# Review of a helical minibinder against ribosomal RNA small subunit methyltransferase E

The surface covered by this binder, on ribosomal RNA small subunit methyltransferase E from Bacillales, combined tyrosine, proline and valine side chains with charged residues and nearby loops. The 70-residue starting design met it mainly through helix 1, with further contacts from helix 2.

Target sequence: MQRYFVKPEQMTENDVVITGEDVKHISKVVRLEPGSHIECLNNQGRRTHCRIRSVDKESVAADILEDIESSPELPVYAAVAQALIKGDNLDLVVQKGTELGARSFLLFAAGRSVVKWDSSKVEKKLQRLRKIAKEAAEQSGRQYIPDISYYASTRDMMEEASTYEASLYLDEETAKSGEHHAAADIFSSRPASILALIGPEGGISRDEAQALDQSGCRPVSLGPRILRSESASLYFLSALSYHYEILR

Starting binder: MSESQRAQTRRIAIKYFRLYNKMVKALREEAARLAAAGHRREHQRRLKAGLDRARKLVQRGQRRELRAVQ

Predicted structure:
């Protein structure tokens, strides 16, 4: 069954109007017709089973048959603070991170990021990534589209990190020491919200690590092998999901 | 959606995860006390039912508050 996120104002008590690019997906890609069944979500926690009433050039109208009670979301608010990396790899982090249950992506220009975003183009880049997140959320049955934010520096991002009950950053020195217990200890304490900071290919600078340590962000490893930046974020979400949803 | 609205949405979500986590902790502590008192299957049933109620209550409150985001 196809799933479409709509803006809250597009969903009333009894019906939904779908507009924008999703209209062509419905009419031309999937080729749904009046009478077809879809799901519509308002990104505020409402998920509905709908029947298409009409398919017009610029809109699709659907009737709400019932609300769906479902909780496919992680029982923890998981944020990935991802340093800017090469665009294809950043797209992968957002797409697969959404599938794995991330609730938020905090993108930031780390000191050692090779990738730089022109400030005049930041909003366009975010809109593209938000579309990737929306589509991944629809495909994977998420109830919410992960939030995506951009911070011009690690320091700016750290102000937001203080809102999380637990914060960790991946640290190569911790991995080398052979002490791999810190992440598992954090997960076992079952914080309600957790942020994992993932550095760029060149890692987090010494000054950045000092600031992170002073803010209470814990250095951790995700095992004895060196993970690429995009792999580390996905591994974190997988391990978190396993701990909260499988081990219970 | 503006950056202010996104930040407000995030804060609301985290707030309700904190509330849910407090309820879960209290429910698990009560279940542990009941298990020590000797009704091992009954405390598991009560815990499961309480967790389900807490999740629904939190989801309902979060949904109401998210609807009000300006």
């Amino acid at each position: 069954m196809q799933r479409y996120f709509v803006k809250p104002e597009q969903m009333t008590e009894n019906d939904v109007v779908i507009t924008g690019e999703d209209v062509k997906h419905i009419s031309k890609v999937v080729r749904l017709e009046p009478g077809s069944h879809i799901e519509c979500l308002n990104n505020q926690g409402r998920r509905t089973h709908c029947r298409i009433r009409s398919v017009d050039k610029e809109s699709v109208a659907a009737d709400i048959l019932e609300d769906i009670e479902s909780s496919p979301e992680l029982p923890v608010y998981a944020a990935v603070a991802q340093a800017l990396i090469k665009g294809d790899n950043l797209d992968l982090v957002v797409q697969k991170g959404t599938e794995l249950g991330a609730r938020s992506f905090l993108l930031f220009a780390a000191g050692r990021s090779v990738v730089k975003w022109d400030s005049s183009k930041v909003e366009k880049k975010l809109q593209r990534l938000r579309k990737i997140a929306k589509e991944a959320a629809e495909q994977s049955g998420r109830q919410y589209i992960p939030d995506i934010s951009y911070y011009a520096s690690t320091r700016d991002m750290m102000e937001e990190a203080s809102t999380y009950e637990a914060s960790l950053y991946l640290d190569e020195e911790t991995a080398k020491s052979g002490e791999h217990h810190a992440a598992a200890d954090i997960f076992s304490s079952r914080p309600a919200s957790i942020l994992a900071l993932i550095g760029p290919e060149g890692g987090i600078s010494r000054d950045e690590a000092q600031a992170l340590d002073q803010s209470g962000c814990r250095p951790v490893s995700l095992g004895p092998r060196i993970l690429r930046s995009e792999s580390a974020s996905l591994y974190f979400l997988s391990a978190l999901s396993y701990h909260y949803e499988i081990l219970r | 959606m503006s950056e202010s609205q996104r930040a407000q949405t995030r804060r609301i979500a985290i707030k309700y995860f904190r509330l849910y986590n407090k309820m879960v902790k209290a429910l698990r502590e009560e279940a542990a006390r009941l298990a020590a008192a000797g009704h091992r299957r009954e405390h598991q049933r009560r815990l499961k039912a309480g967790l389900d109620r807490a999740r629904k209550l939190v989801q309902r409150g979060q949904r109401r508050e998210l609807r009000a985001v300006q």

All structures and shifts in binding described here came from computation, and none from experiment. Each mutant was made from the running best and compared with it.

## The middle of helix 1

R18Y scored about level with the starting design. The arginine had hydrogen-bonded to the backbone of target T163, whereas the tyrosine bonded to the backbone of E165 and lay against that residue and A192. Binder R10 also lost a hydrogen bond to target S149. Gains and losses apparently balanced, and the mutation was not kept.

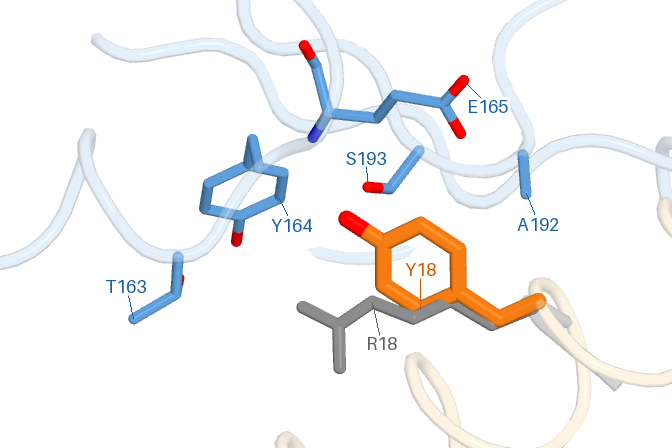
R18Y near target T163, E165 and A192, with the old side chain in gray, the new one in orange and target residues in blue. Here and below, any dashes link polar atoms that lie close in one sampled model; the text follows the consensus of the predictions, so the two can differ.

R10Q was predicted to bind far more weakly. Binder R10 had formed salt bridges with target D147 and E160 and a hydrogen bond with S149, while the mutant could not be placed reliably. Glutamine is shorter and neutral, so it probably could not replace a positive charge between two carboxylates.

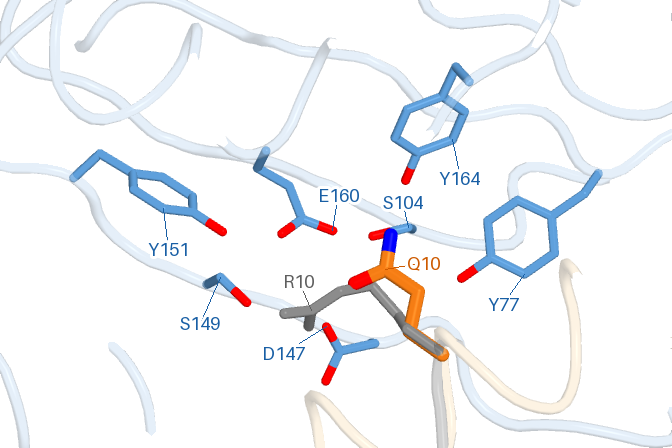
R10Q with target Y77, D147, S149 and E160.

I14A ranked far lower than the starting design. The isoleucine had nestled against target Y77, Y164 and S193, and no dependable pose emerged with alanine. A lone methyl group would likely leave the space beside the two rings unfilled.

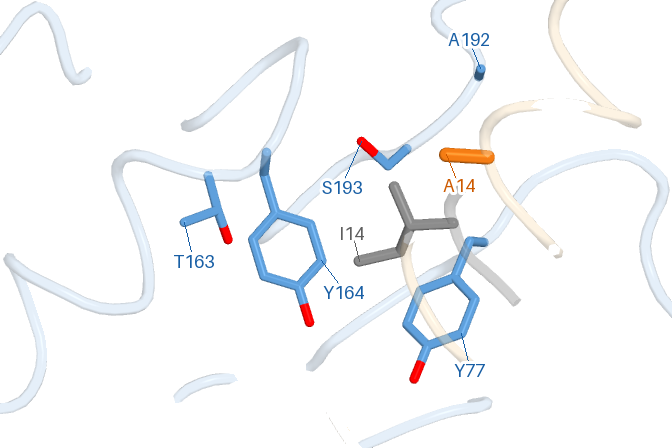
I14A beside target Y77, Y164 and S193.

I14Y also underperformed by a wide margin in silico, with its placement uncertain. Tyrosine offers ample surface, but its long, rigid side chain may not have fitted where isoleucine met target Y77 and Y164. The starting design remained the running best.

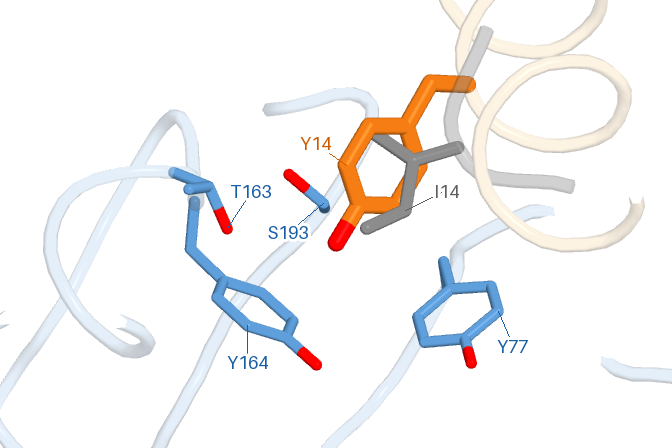
I14Y among target Y77, T163, Y164 and S193.

## The first turn of helix 1, with helix 2

E3L+H43A scored far above the starting design and became the running best. Binder E3 had formed a salt bridge with target R130 but sat near the like charge of E123. In a shifted pose, L3 rested on target Y151 and D156. Binder R6 left the similarly charged target R130 to contact Y151 and hydrogen-bond to the Y150 backbone, while binder A7 reached target E159.

Binder position 43, in helix 2, had no steady target contact before or after. New packing and reduced repulsion around position 3 were thus the likelier explanation, although neither mutation was tested alone.

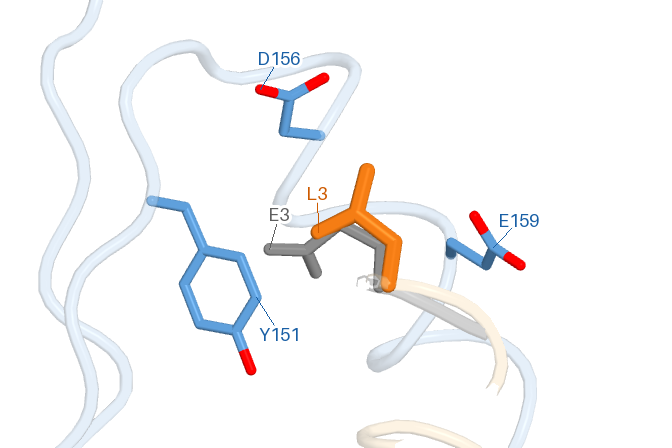
E3L with target Y151, D156 and E159.

## The central tyrosines and acidic patches

I14L was predicted to bind far more weakly than the new running best. No convincing pose replaced the one in which isoleucine touched target Y77, Y164 and S193. Leucine matches isoleucine in size and hydrophobicity but branches farther from the backbone. Together with the alanine and tyrosine mutants, this suggested a requirement for shape.

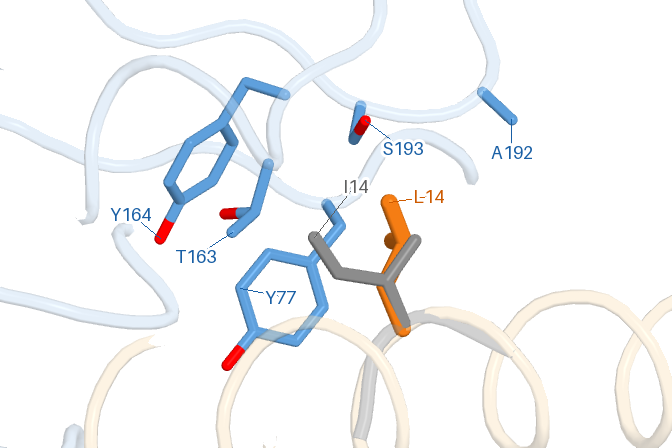
I14L near target Y77, Y164 and S193.

R10S+R55Q fell far below the running best in score and had no reliable placement. Binder R10 had paired with target D147 and E160 and hydrogen-bonded to Y77, S104 and Y164. Binder R55, on helix 2, had paired with target D67. Neither neutral replacement could form salt bridges. Given R10Q, losing R10 might have been enough, but the share due to R55Q was unresolved.

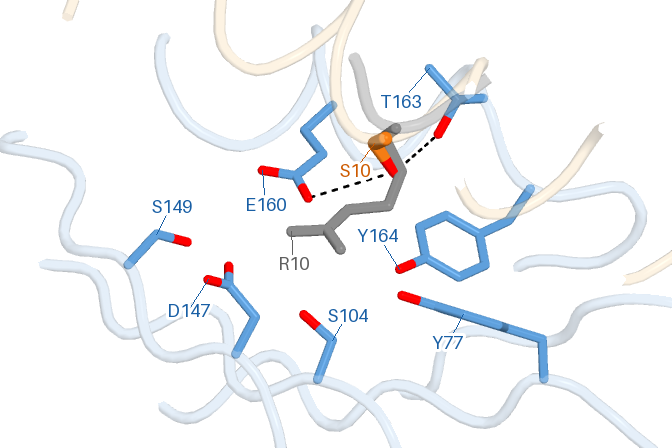
R10S with target Y77, S104, D147, E160 and Y164.

## The N-terminal half of helix 1

L3F+A13S ranked far lower, and the binder adopted a different pose. Unlike the leucine on target Y151 and D156, F3 found no lasting contact. Binder S13 only grazed target Y77 and R103, much as alanine had grazed Y77. The ring may have been too bulky, or serine may have destabilized the helix, and the pair did not separate these explanations.

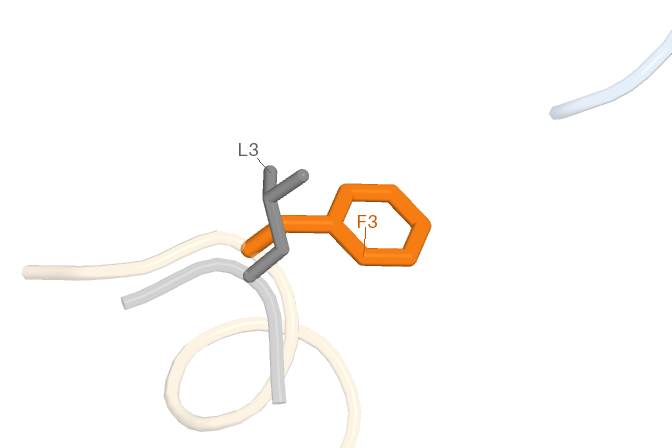
Close-up of L3F on the binder.

L3V scored below the running best. Valine touched target E159 in place of Y151 and D156, while binder A7 lost its packing against target E159, and binder R10 against target E160. The shorter side chain probably lacked leucine's reach, and L3 was retained.

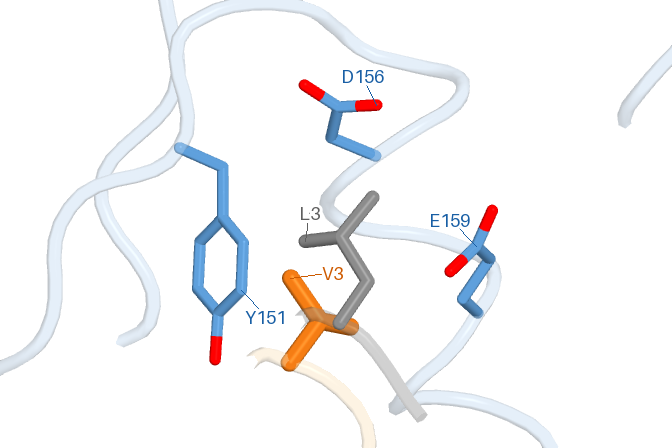
L3V beside target Y151, D156 and E159.

## Helix 2 opposite target D67

D52R was predicted to bind more tightly and was carried forward. The aspartate had sat near another negative charge, target D67, whereas the arginine lay against target E69. Reversing the charge plausibly removed a repulsion and offered a long, positive side chain to this acidic stretch.

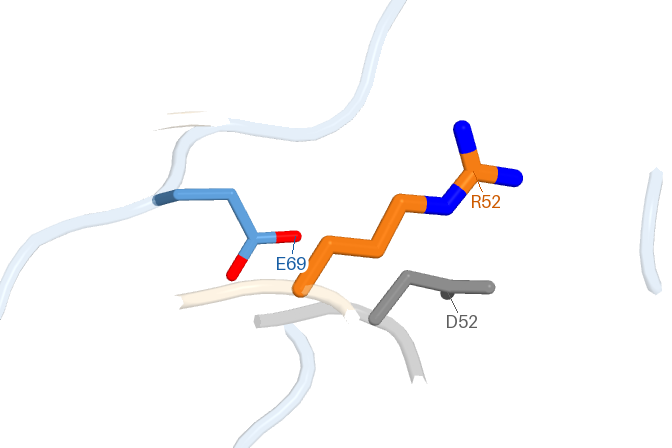
D52R with target E69.

## Along the length of helix 1

R6I+F17I underperformed the running best in silico. Binder position 6 exchanged its hydrogen bond to target Y150 and contact with Y151 for packing against D147. Binder F17 had covered target P75, V76, Y77 and R103, while I17 met V76, Y77 and A192. The pose shifted, taking binder L3 off target Y151 and D156. The missing hydrogen bond and the missing broad ring could each have contributed.

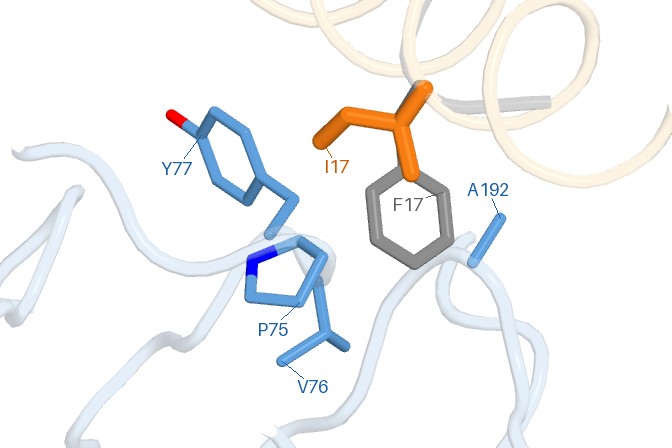
F17I with target P75, V76, Y77 and A192.

R28H ranked lower than the running best. The arginine had merely brushed target S71, and histidine made no steady contact. Elsewhere, binder R10 traded a hydrogen bond with target Y77 for one with S149, and binder Q59 lost one to the target Q44 backbone. These modest differences did not clearly explain the result.

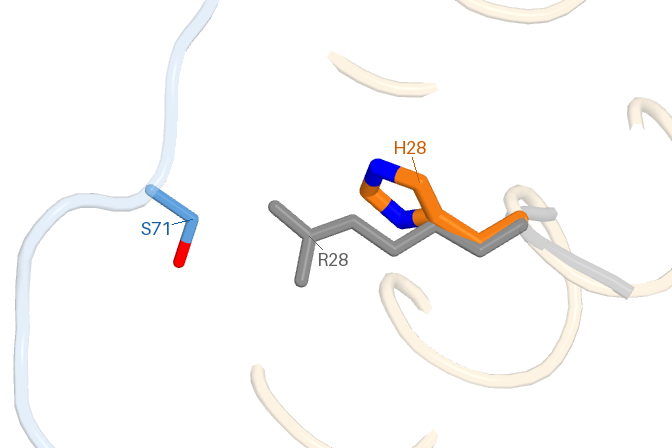
R28H near target S71.

## Helix 2 opposite target G45 and R46

With R55V, the binder was predicted to bind more weakly. The arginine had lain against target G45 and R46 and formed salt bridges with D67 and E69, while valine kept only the G45 contact. Binder R52 also moved from target E69 to D67. The two salt bridges seemed to have outweighed any repulsion from target R46, and the arginine stayed.

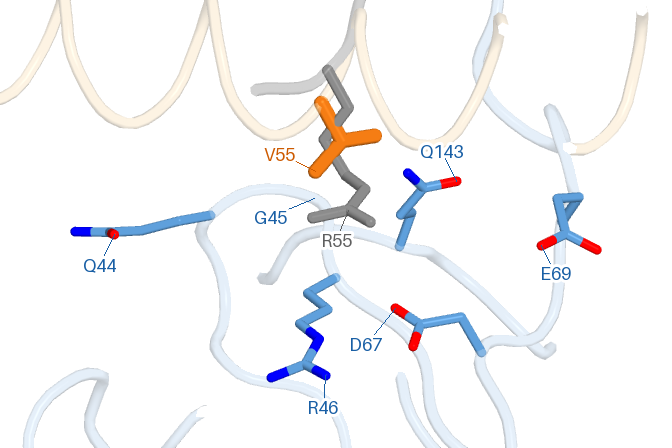
R55V with target G45, R46, D67 and E69.

## Helix 1 around target D147 and Y151

L3Y+R10Y scored far below the running best, and no trustworthy pose was found. The mutations removed both the leucine on target Y151 and D156 and the arginine bridging target D147 and E160. Tyrosine can hydrogen-bond but carries no positive charge, and its ring may have crowded position 3. Either change could have caused the drop.

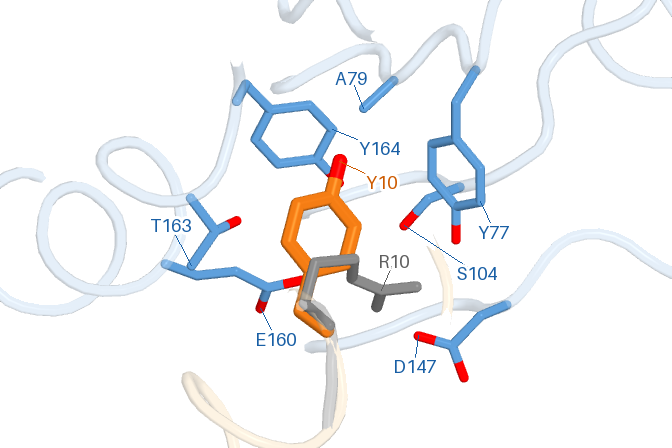
R10Y among target Y77, D147, E160 and Y164.

A13K outperformed the running best by a wide margin in silico and replaced it. Alanine had made only glancing contact with target Y77, whereas lysine reached target D147 and formed a salt bridge. Binder R10 already paired with that aspartate, so the acidic patch apparently had room for a second positive partner.

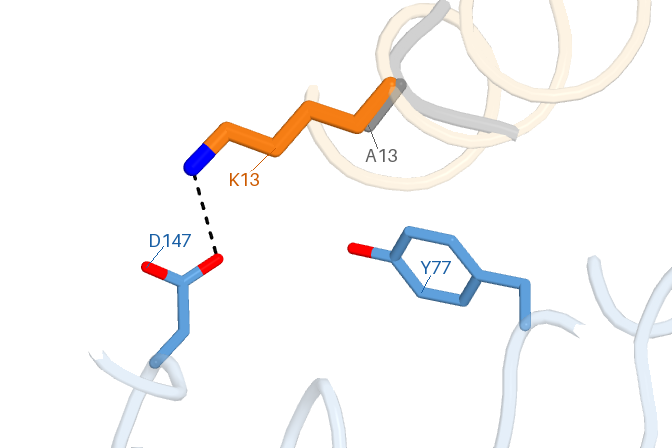
A13K with target Y77 and D147.

R11F+F17Q ranked far lower than this running best. Binder R11 had rested on target T163, but F11 found no stable partner. Q17 left the target P75, V76, Y77 and R103 surface to hydrogen-bond with Y144. As the pose shifted, binder L3 and R6 moved toward target E160, giving up their hold on Y151 and the Y150 backbone, respectively. A polar amide was probably a poor substitute for the ring, though R11F may also have mattered.

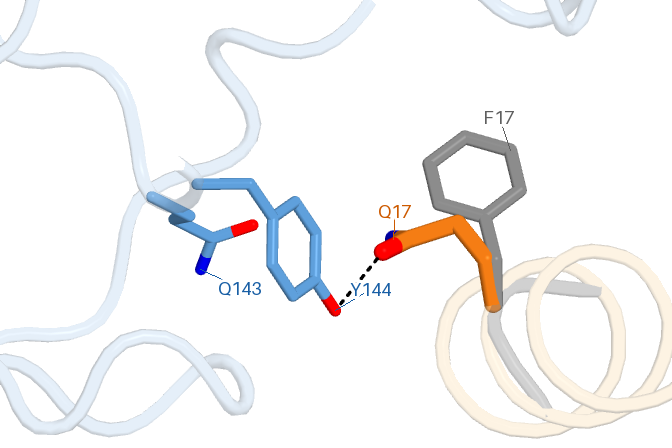
F17Q near target Q143 and Y144.

R6Q+A7V left predicted binding essentially unchanged and was not kept. Glutamine preserved the packing against target Y151 and hydrogen-bonded to it instead of the Y150 backbone. Valine touched target E159, as alanine had. Added contacts, including a salt bridge from binder K56 to target E13, brought no net gain, and the two replacements appeared to fill much the same roles as their predecessors.

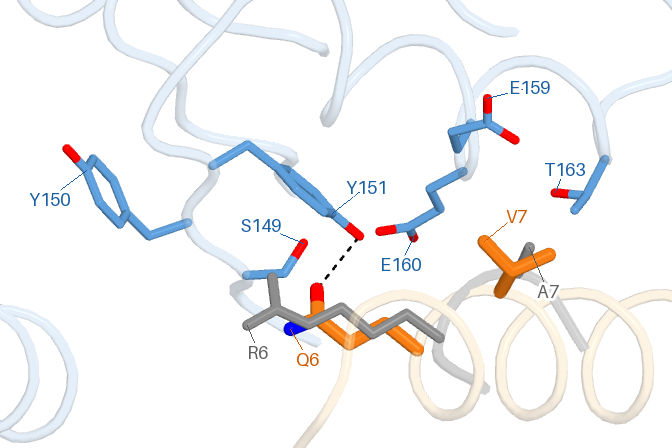
R6Q+A7V with target Y150, Y151 and E159.

## The whole interface

The best design overall carried E3L+A13K+H43A+D52R. It ranked far higher than the start, and its interface was modelled with confidence.

Final binder: MSLSQRAQTRRIKIKYFRLYNKMVKALREEAARLAAAGHRREAQRRLKAGLRRARKLVQRGQRRELRAVQ

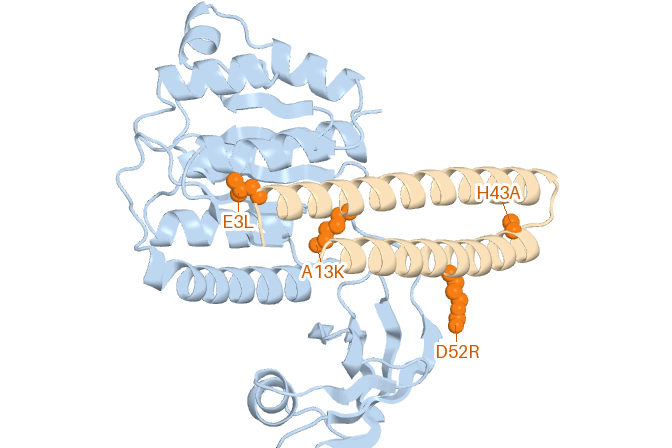
The final complex, with the target in pale blue, the binder in pale orange and side chains that differ from the start as orange spheres.

The predictions favored an interface carried by binder helix 1, with arginine at position 10 between target D147 and E160, lysine at 13 joining it on D147, and isoleucine at 14 against target Y77 and Y164. They preferred leucine at 3, reaching target Y151. Phenylalanine at 17 appeared to suit the surface from target P75 to Y77, although that evidence came only from double mutants. On helix 2, they favored arginines at 52 and 55 facing target D67 and E69.

Binder positions 6, 7 and 18 tolerated replacements that preserved similar contacts. The predictions argued against removing the positive charge at 10 or 55, placing an acid at 52, shortening the leucine at 3, or making even a conservative change at 14. They also favored keeping arginine at 28, for reasons the contacts left unclear.